Scientist: An aspartate sits right beside two aromatic residues on a helix of our target, the UPF0122 protein BN547_02163 from Eubacteriales.

The target reads: MDGNKKDDRIEERVELSILYDFYGALLKENQQRMFEACILEDYNFTEIAQEEGISRQGVYDSIRRSTKQLREYEERLGLVEKFEKQKKLAKKIHQQLQELPLEKENNHLEKINEMLQEILEE

The starting design, a 70-residue minibinder, reads: SAVQYYERELLALLARTKDPDNRAFIQALLRGLDPIRRKGEAGDDSPRTRSPARRLVAIGAAIIPVIEAQ

Predicted structure:
């Protein structure tokens, strides 16, 4: 039971790191600094507050606002989801190429073309 | 450049967009592109500048047709 709460925090940080990689440039510069310090560099709110010259509550509010904005961007655009789907297809194509016997003509080529078409259509 | 191209397209889209949520999103994109354009004009072609530029261009390319279809 205790491991679930710790795992949820790790999963959330991974989610937020990915969202920030895609959408972080849309945040204001001070939001970017605080979000990077907290989520990417693992500084606590007291350390960030001292560096930024604001209250600990101000840091918390900035991180919460940034998180909400990043999630809203993904809800609207779905770019992270699309990228992950494209990565999964590319991995399947790679596996098919590795499984090609030298002499054939063949099911693998057809499957590779179908997977490529799915990637290219998006 | 791709940044300059999408800045112009987004400004034009903003001028004809009335929905407040769409306007706010376009303005956020323009705000993000402005410092990248200024760094590019100063000759900064570092990975720190190129990676955010590519993501903002991809966002611009994705959102323009969505808003125009509305």
């Amino acid at each position: 039971m205790d491991g679930n709460k710790k795992d949820d925090r790790i999963e959330e940080r991974v989610e937020l790191s990915i969202l920030y990689d895609f959408y972080g440039a849309l945040l204001k510069e001070n939001q970017q600094r605080m979000f990077e310090a907290c989520i990417l560099e693992d500084y606590n709110f007291t350390e960030i507050a001292q560096e930024e010259g604001i209250s600990r509550q101000g840091v918390y509010d900035s991180i919460r606002r940034s998180t909400k904005q990043l999630r809203e961007y993904e809800e609207r655009l779905g770019l992270v989801e699309k990228f992950e789907k494209q990565k999964k297809l590319a991995k399947k194509i790679h596996q098919q190429l590795q499984e090609l016997p030298l002499e054939k003509e063949n099911n693998h080529l057809e499957k590779i073309n179908e997977m490529l078409q799915e990637i290219l259509e998006e | 450049s791709a940044v300059q191209y999408y800045e112009r397209e987004l400004l034009a889209l903003l001028a004809r967009t009335k929905d407040p949520d769409n306007r706010a999103f376009i303005q956020a994109l323009l705000r993000g592109l402005d410092p990248i354009r200024r760094k590019g004009e100063a000759g900064d072609d570092s990975p720190r500048t190129r990676s955010p530029a590519r993501r903002l261009v991809a966002i611009g390319a994705a959102i323009i047709p969505v808003i125009e279809a509305q």

Colleague: All structures and binding effects here are computed, not measured, and may be mistaken. Each mutant is built on, and compared with, the incumbent, the best design so far.

Scientist: For binding, is D21Q/A28V, in the binder's second helix, an upgrade or a downgrade?

Colleague: A predicted downgrade, so the start stays. The swaps remove a charge and add a branched side chain, but neither design settles into a reliable pose, so contacts cannot explain it.

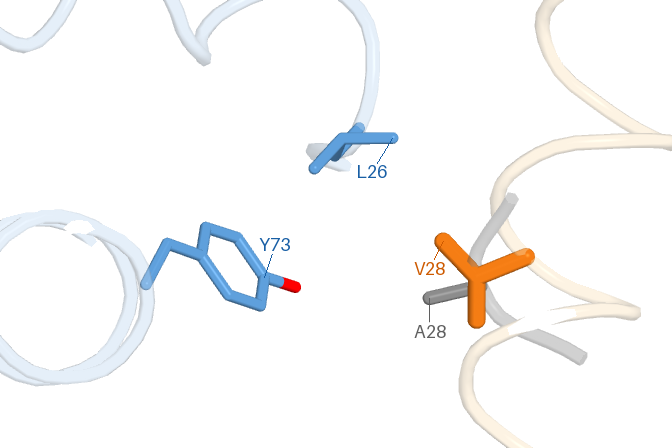
Binder swap A28V near target L26 and Y73, with the old side chain gray, the new one orange and target residues blue. The close-ups each come from a single predicted structure, whose polar contacts are dashed; some don't hold up in repeat predictions, and the text doesn't count them.

Scientist: Is N22W/P52F worth pursuing?

Colleague: No, it is predicted to bind worse. Helices 2 and 3 each gain a large aromatic ring, yet the binder's placement remains uncertain, and neither ring has an identifiable partner.

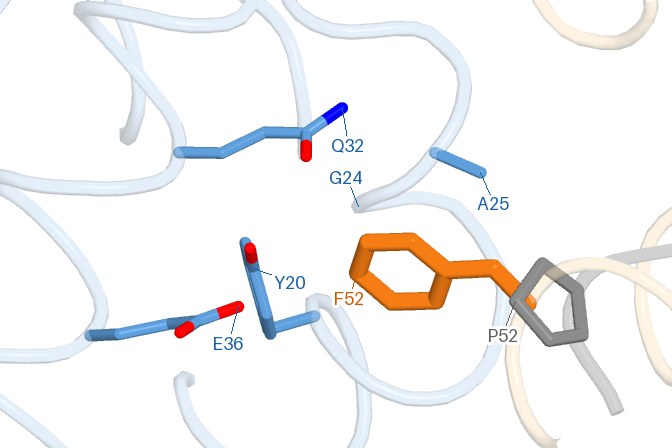
P52F with target Y20, G24, A25, Q32 and E36.

Scientist: What would you expect R55E/L56A to do to binding?

Colleague: Probably weaken it, going by the prediction. On helix 3, a positive charge turns negative and the neighboring leucine loses most of its bulk. There is still no trustworthy pose to show which matters.

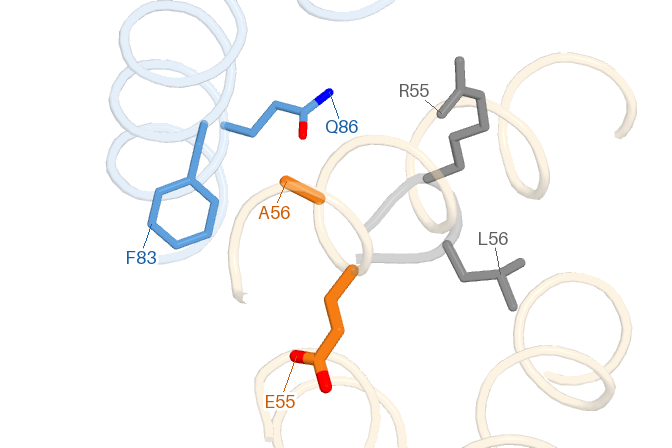
R55E/L56A near target F83 and Q86, with the old binder laid onto the new pose.

Scientist: Is N22E/F25I worth synthesizing, judging by its predicted binding?

Colleague: No, it is expected to bind worse. Helix 2 gains an acid and trades a ring for a branched chain. With the docking unresolved, the cause stays open.

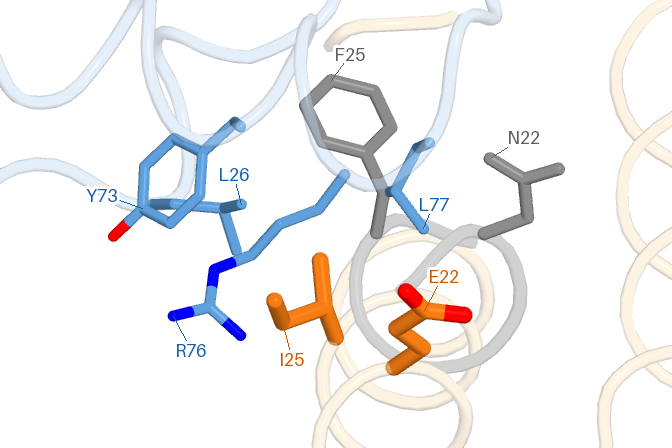
N22E/F25I near target L26, Y73, R76 and L77, with the old binder laid onto the new pose.

Scientist: Before I order P35K/V66Y, does it hurt binding?

Colleague: No, it is predicted to help greatly, and it becomes the incumbent. A well-defined pose appears: binder K35 forms a salt bridge with target E29, and binder Y66 lies against target R76 and L77. Removing proline may also steady helix 2, though neither swap can be credited alone.

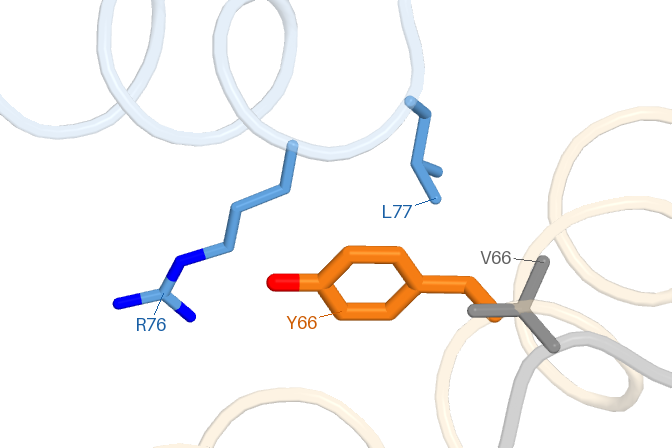
V66Y beside target R76 and L77.

Scientist: Is A28G/R31A an upgrade or a downgrade on that?

Colleague: A large predicted downgrade. In the incumbent, binder A28 rests on target L26, while binder R31 only grazes L26 and K28. The mutant has no dependable pose. Glycine may cost both a small hydrophobic contact and helix stability, though losing the arginine could contribute.

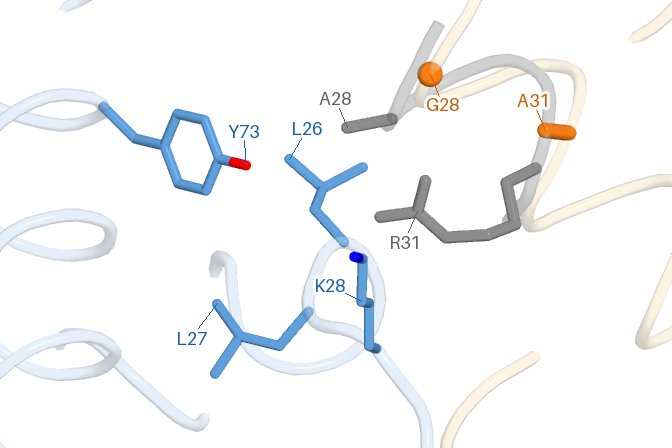
A28G/R31A with target L26, L27, K28 and Y73.

Scientist: Is L29A/S51H worth pursuing?

Colleague: Yes, it is predicted to bind better, and both swaps carry forward. Binder A29 only brushes target L26, where leucine made fuller contact. However, H51 on helix 3 hydrogen-bonds to target D21, where serine had no lasting partner, and binder I63 now meets target L77. Those gains plausibly outweigh any lost packing.

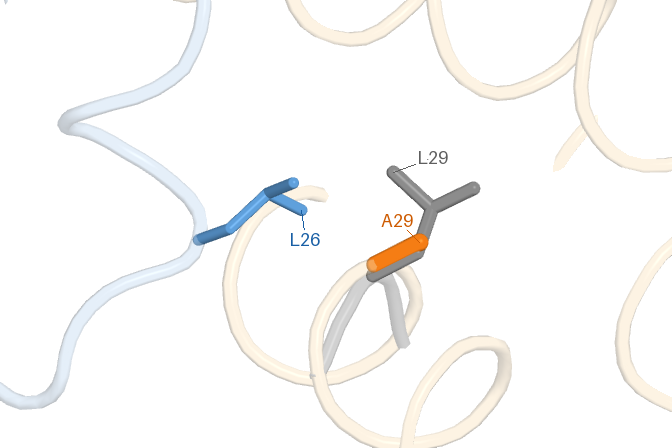
L29A beside target L26.

Scientist: What would you expect F25L/K35R to do to binding, if anything?

Colleague: No change is predicted, so the incumbent stays. Binder F25 touches target Y73, R76 and L77, whereas leucine keeps only Y73. Arginine preserves the salt bridge to target E29 and adds packing there, while binder I59 and A62 pick up target L79. Losses and gains may cancel.

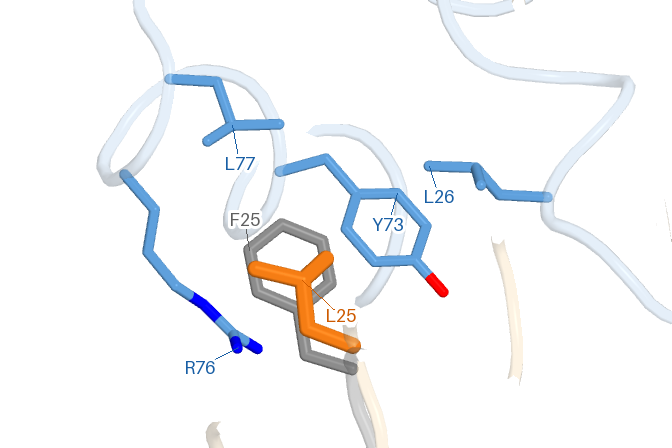
F25L with target L26, Y73, R76 and L77.

Scientist: Is L11S/G40I worth making if I want a gain in predicted affinity?

Colleague: Probably not; predicted binding is unchanged. These positions, on binder helices 1 and 2, make no lasting contact with the target before or after.

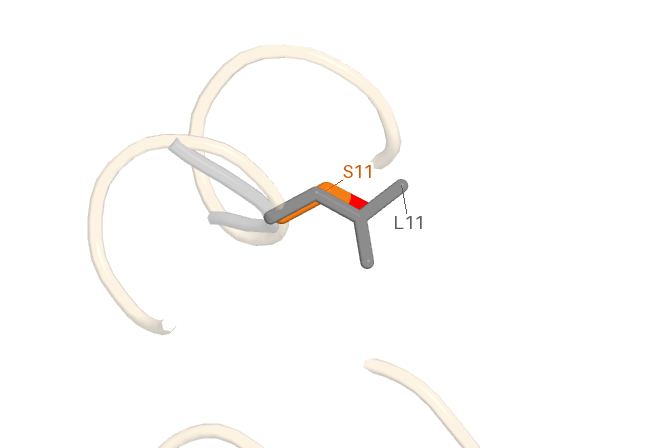
L11S, with no target residue near enough to draw.

Scientist: Before A29Y/Y66Q goes on the order sheet, does it hurt?

Colleague: No, it is modelled as essentially neutral, and the incumbent holds. Binder Y29 leans on target L26 as A28 loses that contact. Q66 still lies against target R76 and L77, and both it and binder N22 hydrogen-bond to R76. Position 66 apparently can manage without a ring.

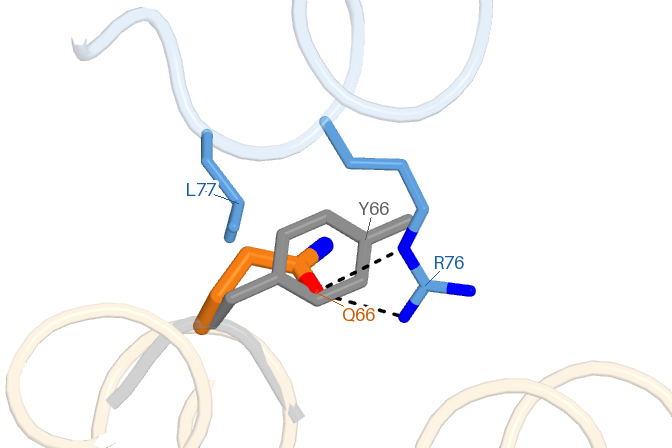
Y66Q beside target R76 and L77.

Scientist: H51R/R55F: upgrade or downgrade?

Colleague: A steep downgrade in the predictions. Binder R55 holds target D21 through a salt bridge and a hydrogen bond to its backbone, while resting against F22. Phenylalanine touches both residues but can make neither polar link. R51 also loses histidine's hydrogen bond to D21. This aspartate seems to need well-placed polar partners.

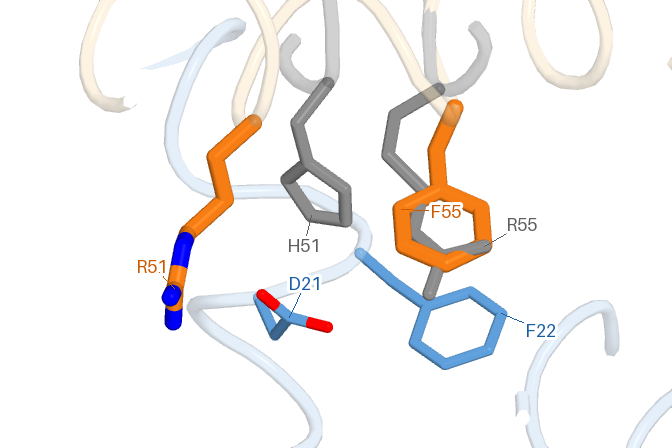
H51R/R55F with target D21 and F22.

Scientist: Is R55L/I63R worth following up?

Colleague: No, it is expected to bind far worse, and its pose becomes unreliable. Leucine cannot replace arginine's bonds to target D21, and I63R puts a charge where isoleucine met the nonpolar target L77. Either could be responsible.

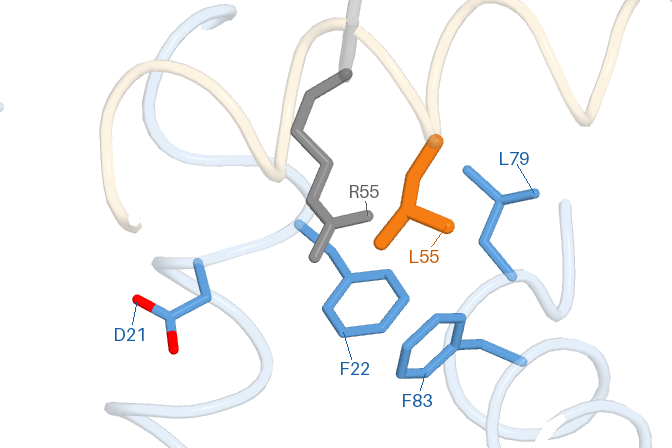
R55L with target D21, F22, L79 and F83.

Scientist: How would you expect A12E/A24D to affect binding?

Colleague: Probably not at all, according to the prediction. The new acids on binder helices 1 and 2, like the alanines they replace, have no consistent partner on the target.

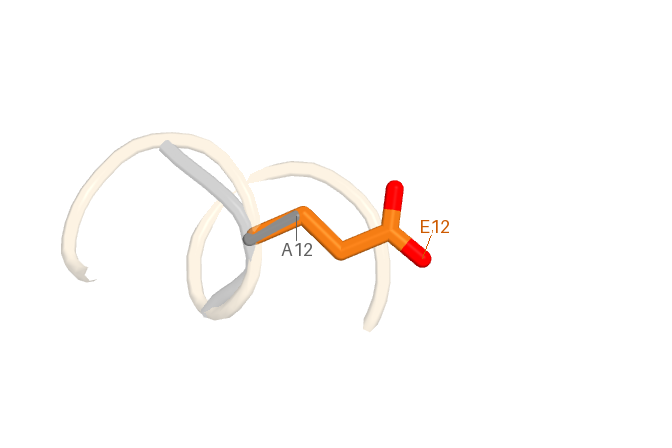
A12E, with no target residue within drawing range.

Scientist: Does the predicted binding of A58I/I59V make it worth synthesizing?

Colleague: No, it is predicted to bind worse. Binder I58 sits against target L79, which alanine hardly reached, and V59 keeps target Y23 and L26 while adding L79. Yet binder R55 loses its hydrogen bond to the target D21 backbone. Repacking helix 3 may shift that arginine unfavorably.

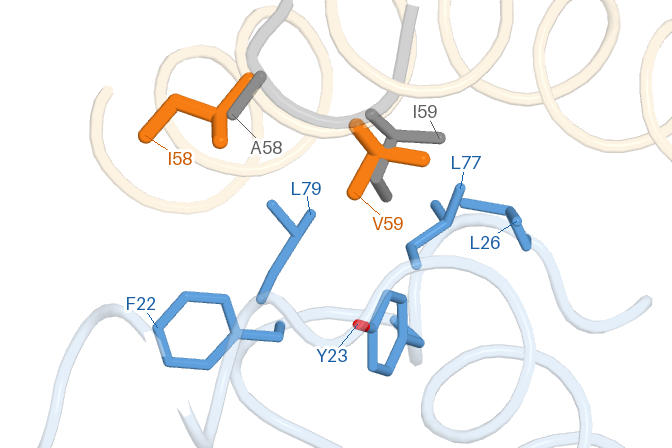
A58I/I59V with target F22, Y23, L26, L77 and L79.

Scientist: If I order K35E/I59V, does binding suffer?

Colleague: Yes, it is predicted to suffer. Binder E35 puts a negative charge near target E29, replacing a salt bridge with likely repulsion. V59 retains target Y23 and L26, but binder R55 again loses its backbone bond to target D21, so charge may not be the whole cause.

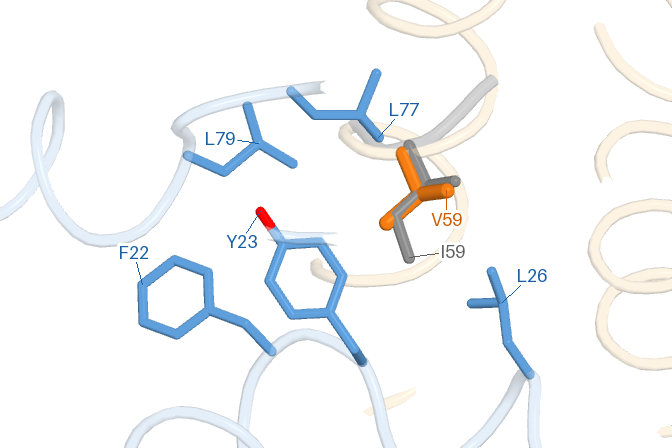
I59V with target F22, Y23, L26, L77 and L79.

Scientist: Is F25L/Y66E an upgrade or a downgrade?

Colleague: Neither; a predicted sideways move. Binder L25 keeps target Y73 but gives up R76 and L77. E66 forms a salt bridge with R76 and still touches L77, while binder N22 gains a hydrogen bond to R76. Polar pairing may offset the reduced packing.

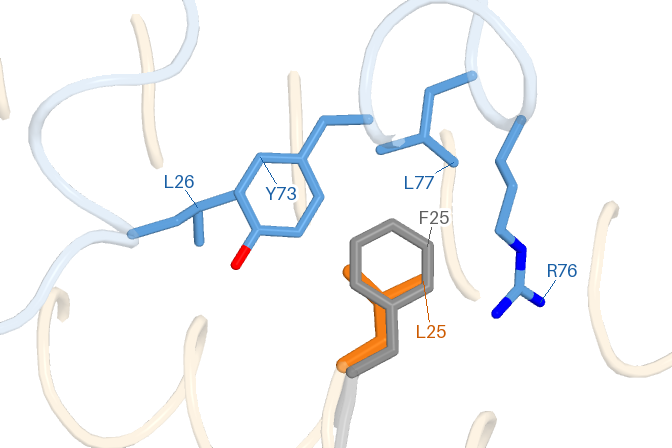
F25L near target L26, Y73, R76 and L77.

Scientist: Is A28G/L56M worth pursuing?

Colleague: No, its computed binding is far worse. Binder M56 keeps leucine's contact with target A25 and adds L26, but G28 only skims those two, where alanine sat against L26. Binder R55 also loses its bond to the target D21 backbone. Both mutants carrying A28G fare very badly, which casts suspicion on the glycine without isolating it.

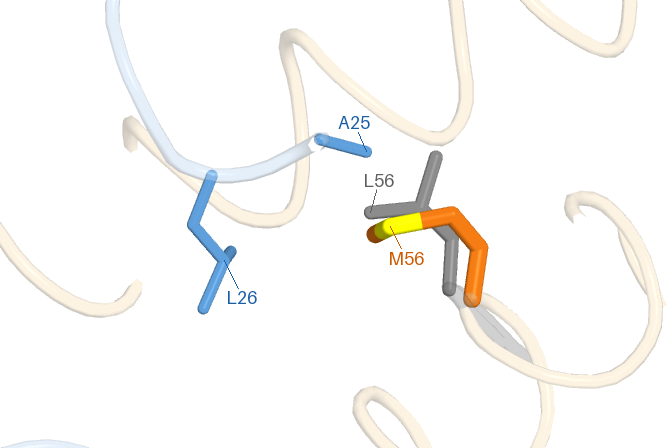
L56M beside target A25 and L26.

Scientist: Which design ranks best overall?

Colleague: The incumbent carrying L29A/P35K/S51H/V66Y, which has a confidently modelled interface and is predicted to bind far better than the start.

Its sequence is: SAVQYYERELLALLARTKDPDNRAFIQAALRGLDKIRRKGEAGDDSPRTRHPARRLVAIGAAIIPYIEAQ

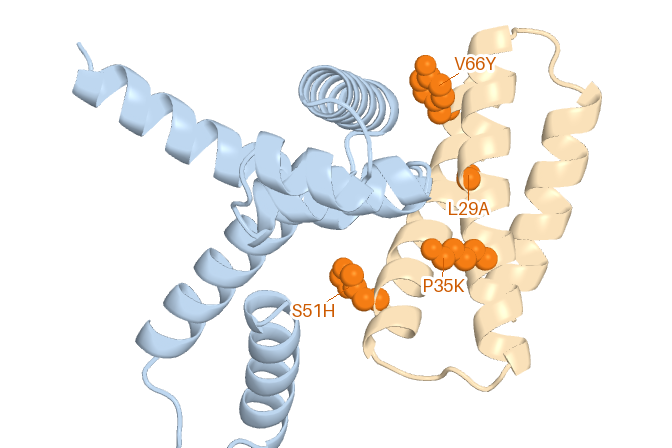
The whole final complex, target pale blue and binder pale orange, with side chains that differ from the start as orange spheres.

Scientist: What does this target want from a binder?

Colleague: The predictions favor a hydrophobic core contact flanked by partners for two target acids. Target D21 is best served by binder R55 and H51, and target E29 by lysine or arginine at binder position 35. In the nonpolar region, binder A28 meets target L26, L56 meets A25, and I59 meets Y23 and L26. Binder A62 and I63 cover target L77, while binder F25 and Y66 lie against R76 and L77, with F25 also reaching Y73.

There appears to be latitude for leucine at binder position 25, tyrosine at 29, and glutamine or glutamate at 66. Since the swaps come in pairs, single-position preferences are inferences, but the predictions argue against replacing R55, against glycine at 28, an acid at 35 or valine at 59, and possibly against a charge at 63. They do not favor extra packing that comes at the cost of the polar links to target D21.